The target is a PTS EIIA type-4 domain-containing protein from Erysipelotrichaceae.

Target sequence: MIGILIIGHGHLPSGFKSALEVIMGNQPHVYTVDFPSTDTATELQKNLDEAYVCMKDYEHVIVFADLLSGSPFNAAIMKAMQEEKYHVFYGCNLGMLLDTAVKVSMEEDIDTILAQVSTIGKEQVGMFTASASEDDPFDD

Starting antibody Fv, with heavy (HC) and light (LC) chains each numbered sequentially: VH: EVKLLESGPGLVAPSESLSITCTISGFSETNHIISWIRQPPGKGLEWLGVIWGGDLTFFNSLFKSRLSITRDNSKSQVFLEMDSLQTDDTAMYYCAKLEPGDVLKYWGQGTSVTVSS VL: EIVMTQSPKFMSTSIGDRVNITCKATQNDGDPVTWYQQKPGQSPQALIFLTMFRATGVPARFTGSGSGTDFTLTINNVKSEDLADYFCLQADYSTATFGSGTKLEIK

Folding the sequences together gives this model.
Amino acid sequence: MIGILIIGHGHLPSGFKSALEVIMGNQPHVYTVDFPSTDTATELQKNLDEAYVCMKDYEHVIVFADLLSGSPFNAAIMKAMQEEKYHVFYGCNLGMLLDTAVKVSMEEDIDTILAQVSTIGKEQVGMFTASASEDDPFDD
Amino acid sequence: EVKLLESGPGLVAPSESLSITCTISGFSETNHIISWIRQPPGKGLEWLGVIWGGDLTFFNSLFKSRLSITRDNSKSQVFLEMDSLQTDDTAMYYCAKLEPGDVLKYWGQGTSVTVSS
Amino acid sequence: EIVMTQSPKFMSTSIGDRVNITCKATQNDGDPVTWYQQKPGQSPQALIFLTMFRATGVPARFTGSGSGTDFTLTINNVKSEDLADYFCLQADYSTATFGSGTKLEIK
């Protein structure tokens, strides 16, 4: 069984889970730890430890951090260096979270999921380009 | 093979400006997170600032008014500019690449800058 | 602004000794430290990151510890190649502060 943990600054993690639930419904395998301006690094670590306890029975945990740096990401790396079941990504977006949540619900193999996360994340970021094609054979 | 190489003017007159280039090679990506550090002769390390993968920069507050850090992705180069040099700006200047865990893992060999008339 | 104060500033030791270098921050923001070694005429090299993990290729005789405001680099069984300046660094995505530095020499 694979769990998902979203961590980051402010209320970004709970915001991501809220968006996932609007799109996909209830997400019992998705956990979040916020780091609002009222919290210290000590409070962050306490909240992370509580999440780790809640997730103790997951065979793997995929951790999504907001930034490459900062207290949330550094704390997650420290955990992953101690326990191999934690797999940490940074630079999270909703597209990679949606894709990962779907694959977790479908019970896909952990190594297959991990191999695709970064690629899917990059593919979900782009700029709209208006493409006017007068050659669309089905236009009409 | 990963390389960072600083290139600077060597000697600068007081009140003049400094420009140092960090050239980066041996990486598959081009959006490096680069920090600038200096070391006055016989003294410790001073962090000057950082540029993230785009153009986002942060500076040591002691130097902020005099510093600019920019990049040219087409040349894999990052530039440090410092205005209004004084003799106590004499130092070895390094660029270093930031890696996950907030570790400066790759360092250039440094370039010496002397501020003297 | 965080100031990182290292102790001792200078240490003379013998091959085989155990050495402790401390780094103290003026405030506890919960951030870990990285330790760097700088041999004469060389650029700094990372030894320990996230307070306690050795960088790739660093011998097991180097260990890091600490929390809050107090951090320690320990060198067990000092060797001649350990003669260097040592610096701690506390950083996040937007700021970084080096410690004042420690020079280690052999008697």

All structures and effects on binding described here are computed predictions, and none was measured.

## Trial 1: HC 101 and LC 93

HC p.Gly101Lys/LC p.Tyr93Leu was predicted to destabilize the complex, and the starting design was kept. In CDR-H3, Gly101 had grazed target Phe73, Asn74 and Ile77, while in CDR-L3, Tyr93 had made a backbone hydrogen bond to target Ser69. The variant could not be placed reliably on the target. A long, charged lysine may have been hard to fit where glycine sat, but neither mutation was tested alone.

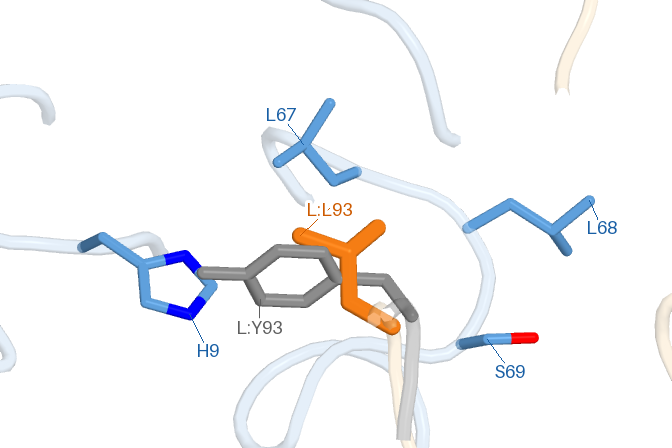
LC p.Tyr93Leu near target His9, Leu67, Leu68 and Ser69, with the old side chain gray, the new one orange and target residues blue. Only one of the repeated predictions is pictured each time, with dashes for its possible hydrogen bonds; the description keeps to bonds found in a majority of the models.

## Trial 2: LC 31 and 93

With LC p.Asp31Leu/p.Tyr93Ile, predicted binding was stronger, and this became the best design so far. In CDR-L1, Asp31 had hydrogen-bonded to target Ser71, which Leu31 only brushed. Ile93 replaced the backbone hydrogen bond to target Ser69 with packing against Ser69 and Gly70. Nonpolar contact with this loop may have outweighed the two lost bonds, although the credit could not be divided between the mutations.

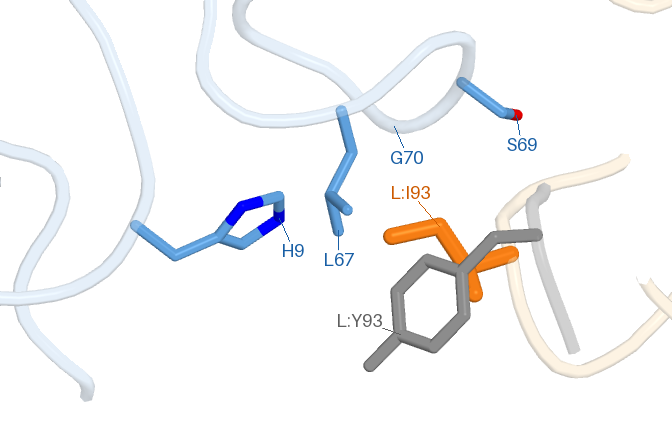
LC p.Tyr93Ile with target His9, Leu67, Ser69 and Gly70.

## Trial 3: HC 100

HC p.Pro100Ile left predicted binding essentially unchanged and was not adopted. The isoleucine lay against target Leu68 and Phe73, as the CDR-H3 proline had, suggesting that either nonpolar side chain could cover this patch. A new backbone-to-backbone hydrogen bond between LC Asp29 and target Ala41 brought no evident benefit.

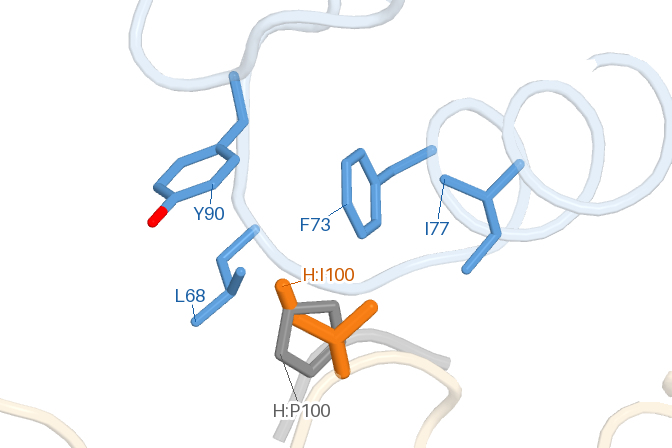
HC p.Pro100Ile beside target Leu68, Phe73, Ile77 and Tyr90.

## Trial 4: HC 100 and LC 31

HC p.Pro100Arg/LC p.Leu31Phe was far inferior by the score and was discarded. Pro100 had rested on target Leu68 and Phe73, and Leu31 had lightly touched target Ser71, but the variant gave no trustworthy binding arrangement. Arginine's charge may have suited the hydrophobic patch poorly, or phenylalanine may have been too bulky near Ser71.

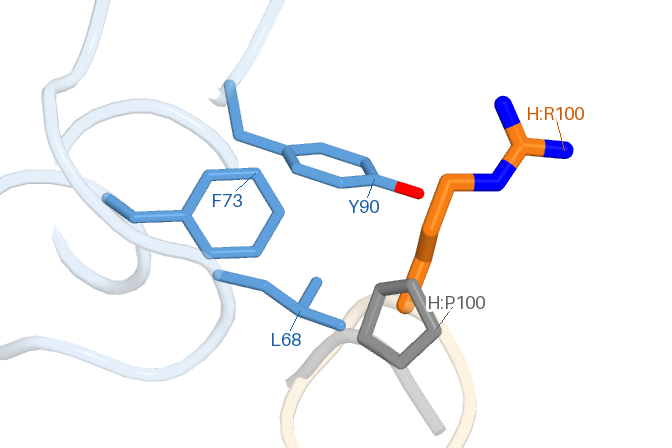
HC p.Pro100Arg with target Leu68, Phe73 and Tyr90.

## Trial 5: HC 101 and LC 31

The mutations HC p.Gly101Asn/LC p.Leu31Ile made the modelled interface deteriorate sharply, and neither was kept. The light contacts of Gly101 with target Phe73, Asn74 and Ile77 disappeared, as did that of Leu31 with target Ser71. HC Pro100 left target Phe73 and met Tyr90, LC Ile93 exchanged target Ser69 for Leu67, and HC Trp52 picked up target Leu68. This pattern suggested that the antibody had shifted into a less favorable position.

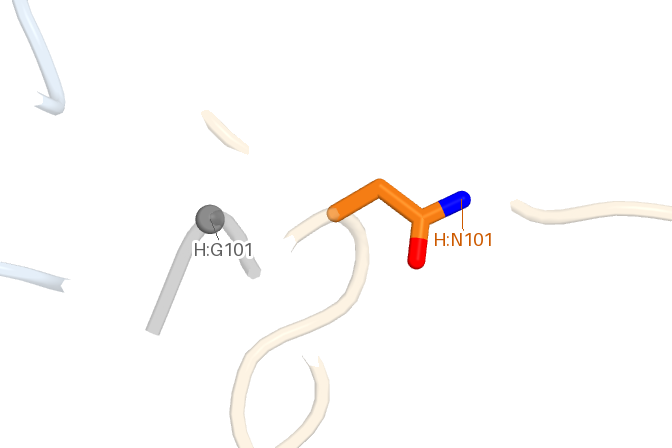
HC p.Gly101Asn, with the old binder laid onto the new pose and no target residue close enough to draw.

## Trial 6: LC 50 and 92

LC p.Leu50His/p.Asp92Thr was expected to hurt binding severely, so the trial 2 design stayed. In CDR-L2, Leu50 had nestled against Asn74, Ile77 and Met78 on a target helix, whereas Asp92 in CDR-L3 had no consistent contact. The variant's placement was uncertain. A polar histidine on this largely hydrophobic surface seemed the likelier cause, though an indirect effect from position 92 remained possible.

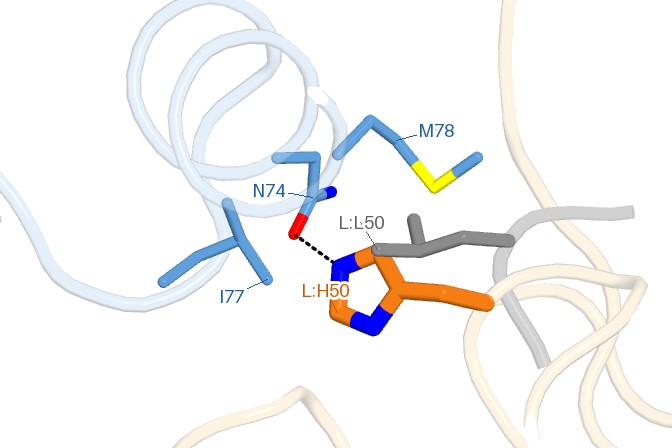
LC p.Leu50His facing target Asn74, Ile77 and Met78.

## Trial 7: HC 101

Predicted binding was weaker with HC p.Gly101Gln, which was set aside. Glycine had skimmed target Phe73, Asn74 and Ile77, but glutamine found no lasting partner. HC Pro100 lost target Leu68 and Phe73, and LC Phe53 lost target Met78. New packing of HC Trp52, Pro100 and Asp102 on target Leu68, Tyr90 and Ser69, respectively, did not compensate. This single mutation suggested that CDR-H3 needed glycine's small size or backbone freedom to sit close to the helix.

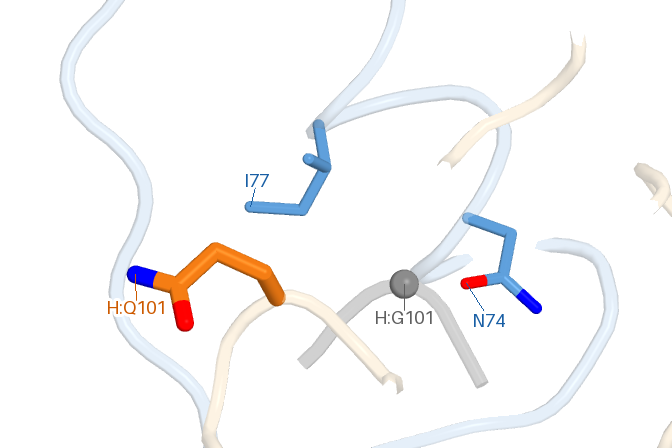
HC p.Gly101Gln near target Asn74 and Ile77.

## Trial 8: LC 50 and 53

LC p.Leu50Gly/p.Phe53Tyr was predicted to destabilize the complex greatly and was dropped. Leu50 had covered target Asn74, Ile77 and Met78, with its CDR-L2 neighbor Phe53 on target Met78 and Met81. No dependable model of the complex emerged. Removing the leucine side chain probably stripped away important hydrophobic packing, and tyrosine's hydroxyl beside the methionines may have added to the cost.

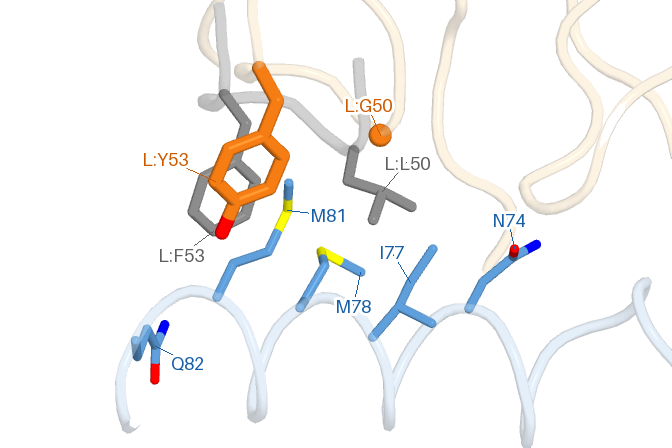
LC p.Leu50Gly/p.Phe53Tyr with target Asn74, Ile77, Met78, Met81 and Gln82.

## Trial 9: LC 30 and 92

For LC p.Gly30Phe/p.Asp92Ser, predicted binding was much weaker, and the best design so far stood. Gly30 in CDR-L1 had only glanced off target Ala41 and Thr42, whereas Phe30 packed against Thr40 and Ala41. Position 92 had no regular contact before or after, and HC Trp52 gained target Leu68. These added contacts did not explain the decline. The aromatic ring may have fitted awkwardly, or Asp92 may have mattered indirectly.

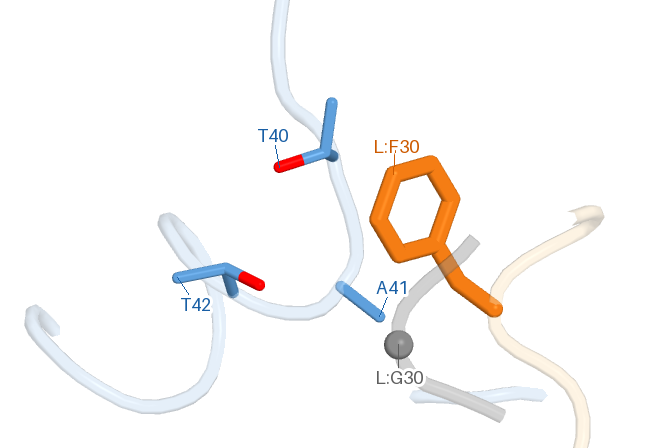
LC p.Gly30Phe next to target Thr40, Ala41 and Thr42.

## Trial 10: HC 32

HC p.His32Asp was about level by the score and was not carried forward. Neither histidine nor aspartate at this CDR-H1 position engaged the target consistently, so the added negative charge apparently had little to attract or repel.

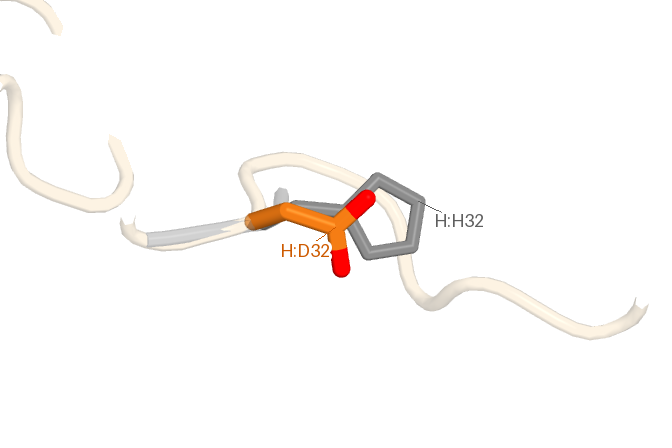
HC p.His32Asp, with no target residue near enough to be shown.

## Trial 11: LC 30 and 55

The modelled interface improved with LC p.Gly30Ile/p.Ala55Ile, and both mutations entered the best design so far. Where glycine had made only faint contact, Ile30 packed against Ala41, Thr42 and Gln45 on a second target helix. Neighboring LC Asp29 gained packing on Ala41 and hydrogen bonds to the backbone of Ala41 and Thr42, while framework residue LC Phe49 lost target Met81.

Position 55 in CDR-L2 had no stable target contact in either form. The firmer seating of CDR-L1 was therefore the more plausible explanation, although the two mutations were not separated.

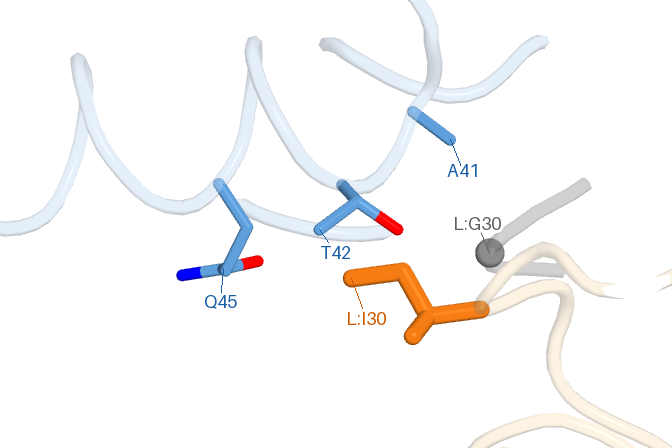
LC p.Gly30Ile with target Ala41, Thr42 and Gln45.

## Trial 12: HC 100 and 101

HC p.Pro100Arg/p.Gly101Asn was far inferior by the score to the trial 11 design, which was retained. Pro100 had packed against target Leu68 and Phe73, with Gly101 just reaching Phe73 and Asn74. The variant could not be positioned with confidence. Two larger, polar residues probably suited this close, hydrophobic approach poorly, and replacing both proline and glycine could also have reshaped CDR-H3.

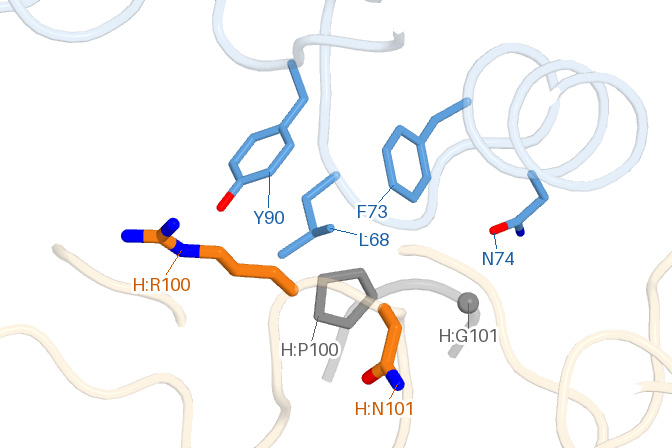
HC p.Pro100Arg/p.Gly101Asn with target Leu68, Phe73, Asn74 and Tyr90.

## Trial 13: HC 100 and LC 50

The pair HC p.Pro100Met/LC p.Leu50His was expected to hurt binding badly and was rejected. It altered both the proline on target Leu68 and Phe73 and the leucine on target Asn74, Ile77 and Met78, leaving no reliable bound structure. Histidine at LC 50 had accompanied a similar result in trial 6, which made it the stronger suspect. Methionine at HC 100 could not be judged separately.

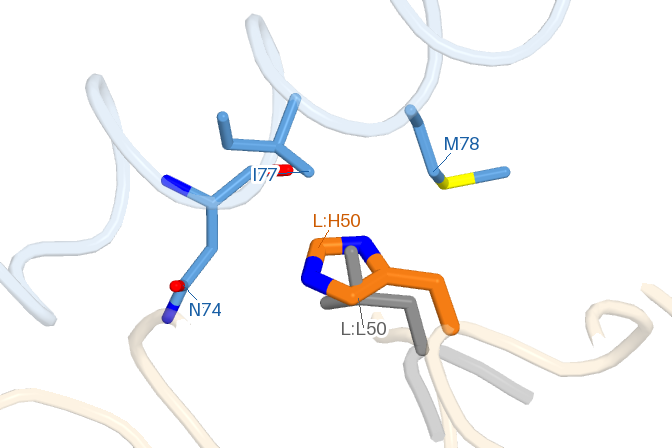
LC p.Leu50His alongside target Asn74, Ile77 and Met78.

## Trial 14: LC 30 and 53

LC p.Ile30Asp/p.Phe53Tyr gave weaker predicted binding and was not kept. Asp30 still packed against target Ala41 and Thr42 and added a hydrogen bond to Thr42, but it lost Gln45. LC Asp29 also lost its Ala41 packing and its bonds to the target backbone, perhaps because two adjacent carboxylates repelled each other. Tyr53 kept target Met81 but gave up Met78. The new bond and the return of LC Phe49 to Met81 apparently did not offset these losses.

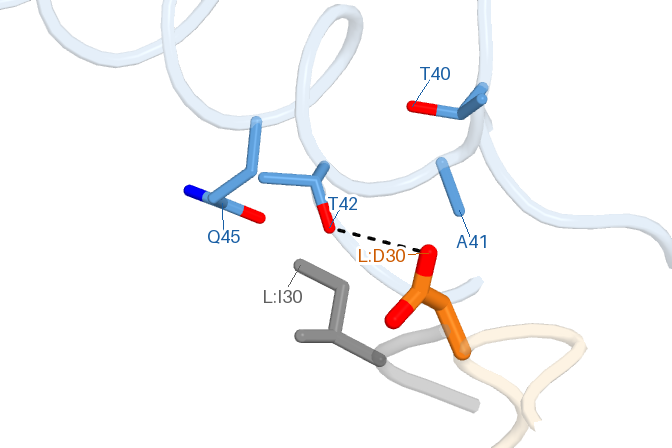
LC p.Ile30Asp near target Thr40, Ala41, Thr42 and Gln45.

## Trial 15: LC 32

LC p.Pro32Gln was predicted to stabilize the complex and joined the best design so far. The CDR-L1 proline had no persistent target contact, and glutamine only brushed target Asn74. The larger change was next door, where LC Leu31 now packed against target Ser71, Asn74 and Ala75. Meanwhile, LC Asp29 lost its packing on target Ala41, and LC Ile30 lost Ala41 and Thr42. Removing proline's backbone constraint may have let the loop settle with Leu31 against the helix.

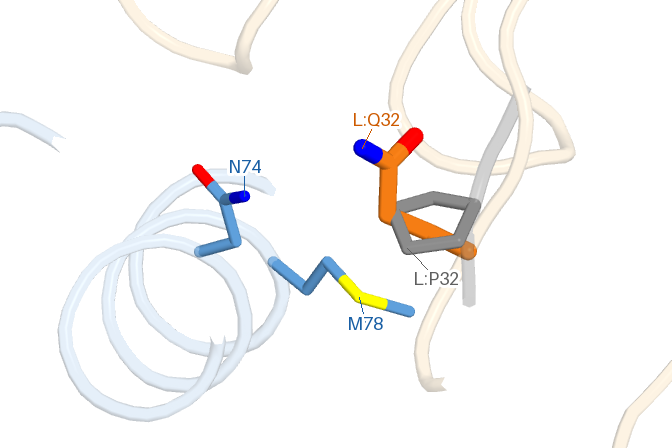
LC p.Pro32Gln with target Asn74 and Met78.

## Trial 16: HC 100

Retested on the updated design, HC p.Pro100Ile neither improved nor worsened the modelled interface appreciably, and proline stayed. Both residues covered target Leu68 and Phe73. As in trial 3, this suggested that nonpolar contact mattered more here than the proline ring itself.

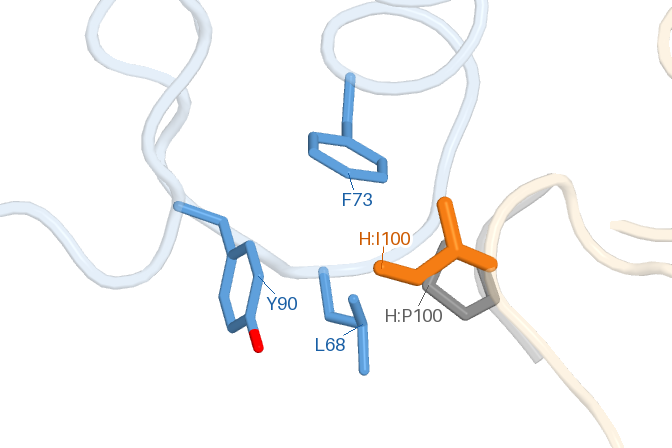
HC p.Pro100Ile with target Leu68, Phe73 and Tyr90.

## Trial 17: LC 94

LC p.Ser94Asp was expected neither to help nor to hurt, and it was left out. Although next to Ile93 in CDR-L3, neither serine nor aspartate held a contact with the target, which probably explained why the added charge made little difference.

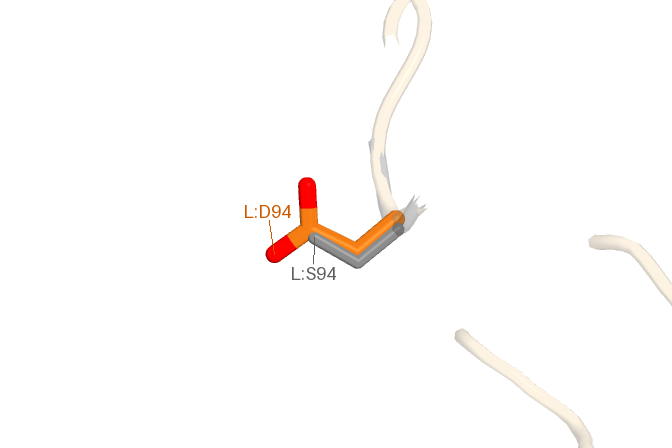
LC p.Ser94Asp, with no target residue within drawing range.

## The resulting design

The best design overall came from trial 15 and carried LC p.Gly30Ile/p.Asp31Leu/p.Pro32Gln/p.Ala55Ile/p.Tyr93Ile with an unchanged HC. Its predicted binding was far stronger than that of the starting design, and its interface was modelled with confidence.

Final sequence: VH: EVKLLESGPGLVAPSESLSITCTISGFSETNHIISWIRQPPGKGLEWLGVIWGGDLTFFNSLFKSRLSITRDNSKSQVFLEMDSLQTDDTAMYYCAKLEPGDVLKYWGQGTSVTVSS VL: EIVMTQSPKFMSTSIGDRVNITCKATQNDILQVTWYQQKPGQSPQALIFLTMFRITGVPARFTGSGSGTDFTLTINNVKSEDLADYFCLQADISTATFGSGTKLEIK

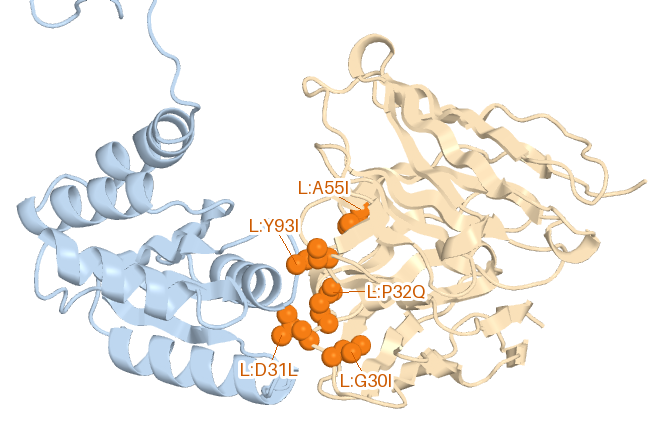
The whole final complex, with the target pale blue, the binder pale orange and side chains that differ from the start as orange spheres.

## What the predictions favored

The predictions favored hydrophobic coverage of the target surface from Ser71 to Met81. LC Leu31 lay on Ser71, Asn74, Ala75 and Met78, and LC Leu50 on Asn74, Ile77 and Met78. Aromatic residues covered the methionines, with LC Phe53 on both and LC Phe49 on Met81. Glutamine was preferred to proline at LC 32, apparently because it allowed Leu31 to pack.

Around the target loop from Leu67 to Gly70, the favored arrangement placed LC Ile93 on Leu67, Ser69 and Gly70, HC Trp52 on Ser69, and proline or isoleucine at HC 100 on Leu68 and Phe73. Polar anchors came from HC Asp102, bonded to target Ser69 and Asn74, and LC Asp29, bonded to target Ala41 and Thr42. Neither aspartate was varied, nor were HC Trp52 and LC Phe49. Isoleucine at LC 30 accompanied a gain, although its packing later receded.

The clearest change to avoid was replacing HC Gly101, since every variant that did so fared worse. Designs with arginine at HC 100, histidine or glycine at LC 50, tyrosine at LC 53, phenylalanine or aspartate at LC 30, phenylalanine or isoleucine at LC 31, or a replacement for LC Asp92 were also disfavored, though always as paired mutations. Adding aspartate at the non-contacting positions HC 32 and LC 94 offered no predicted gain.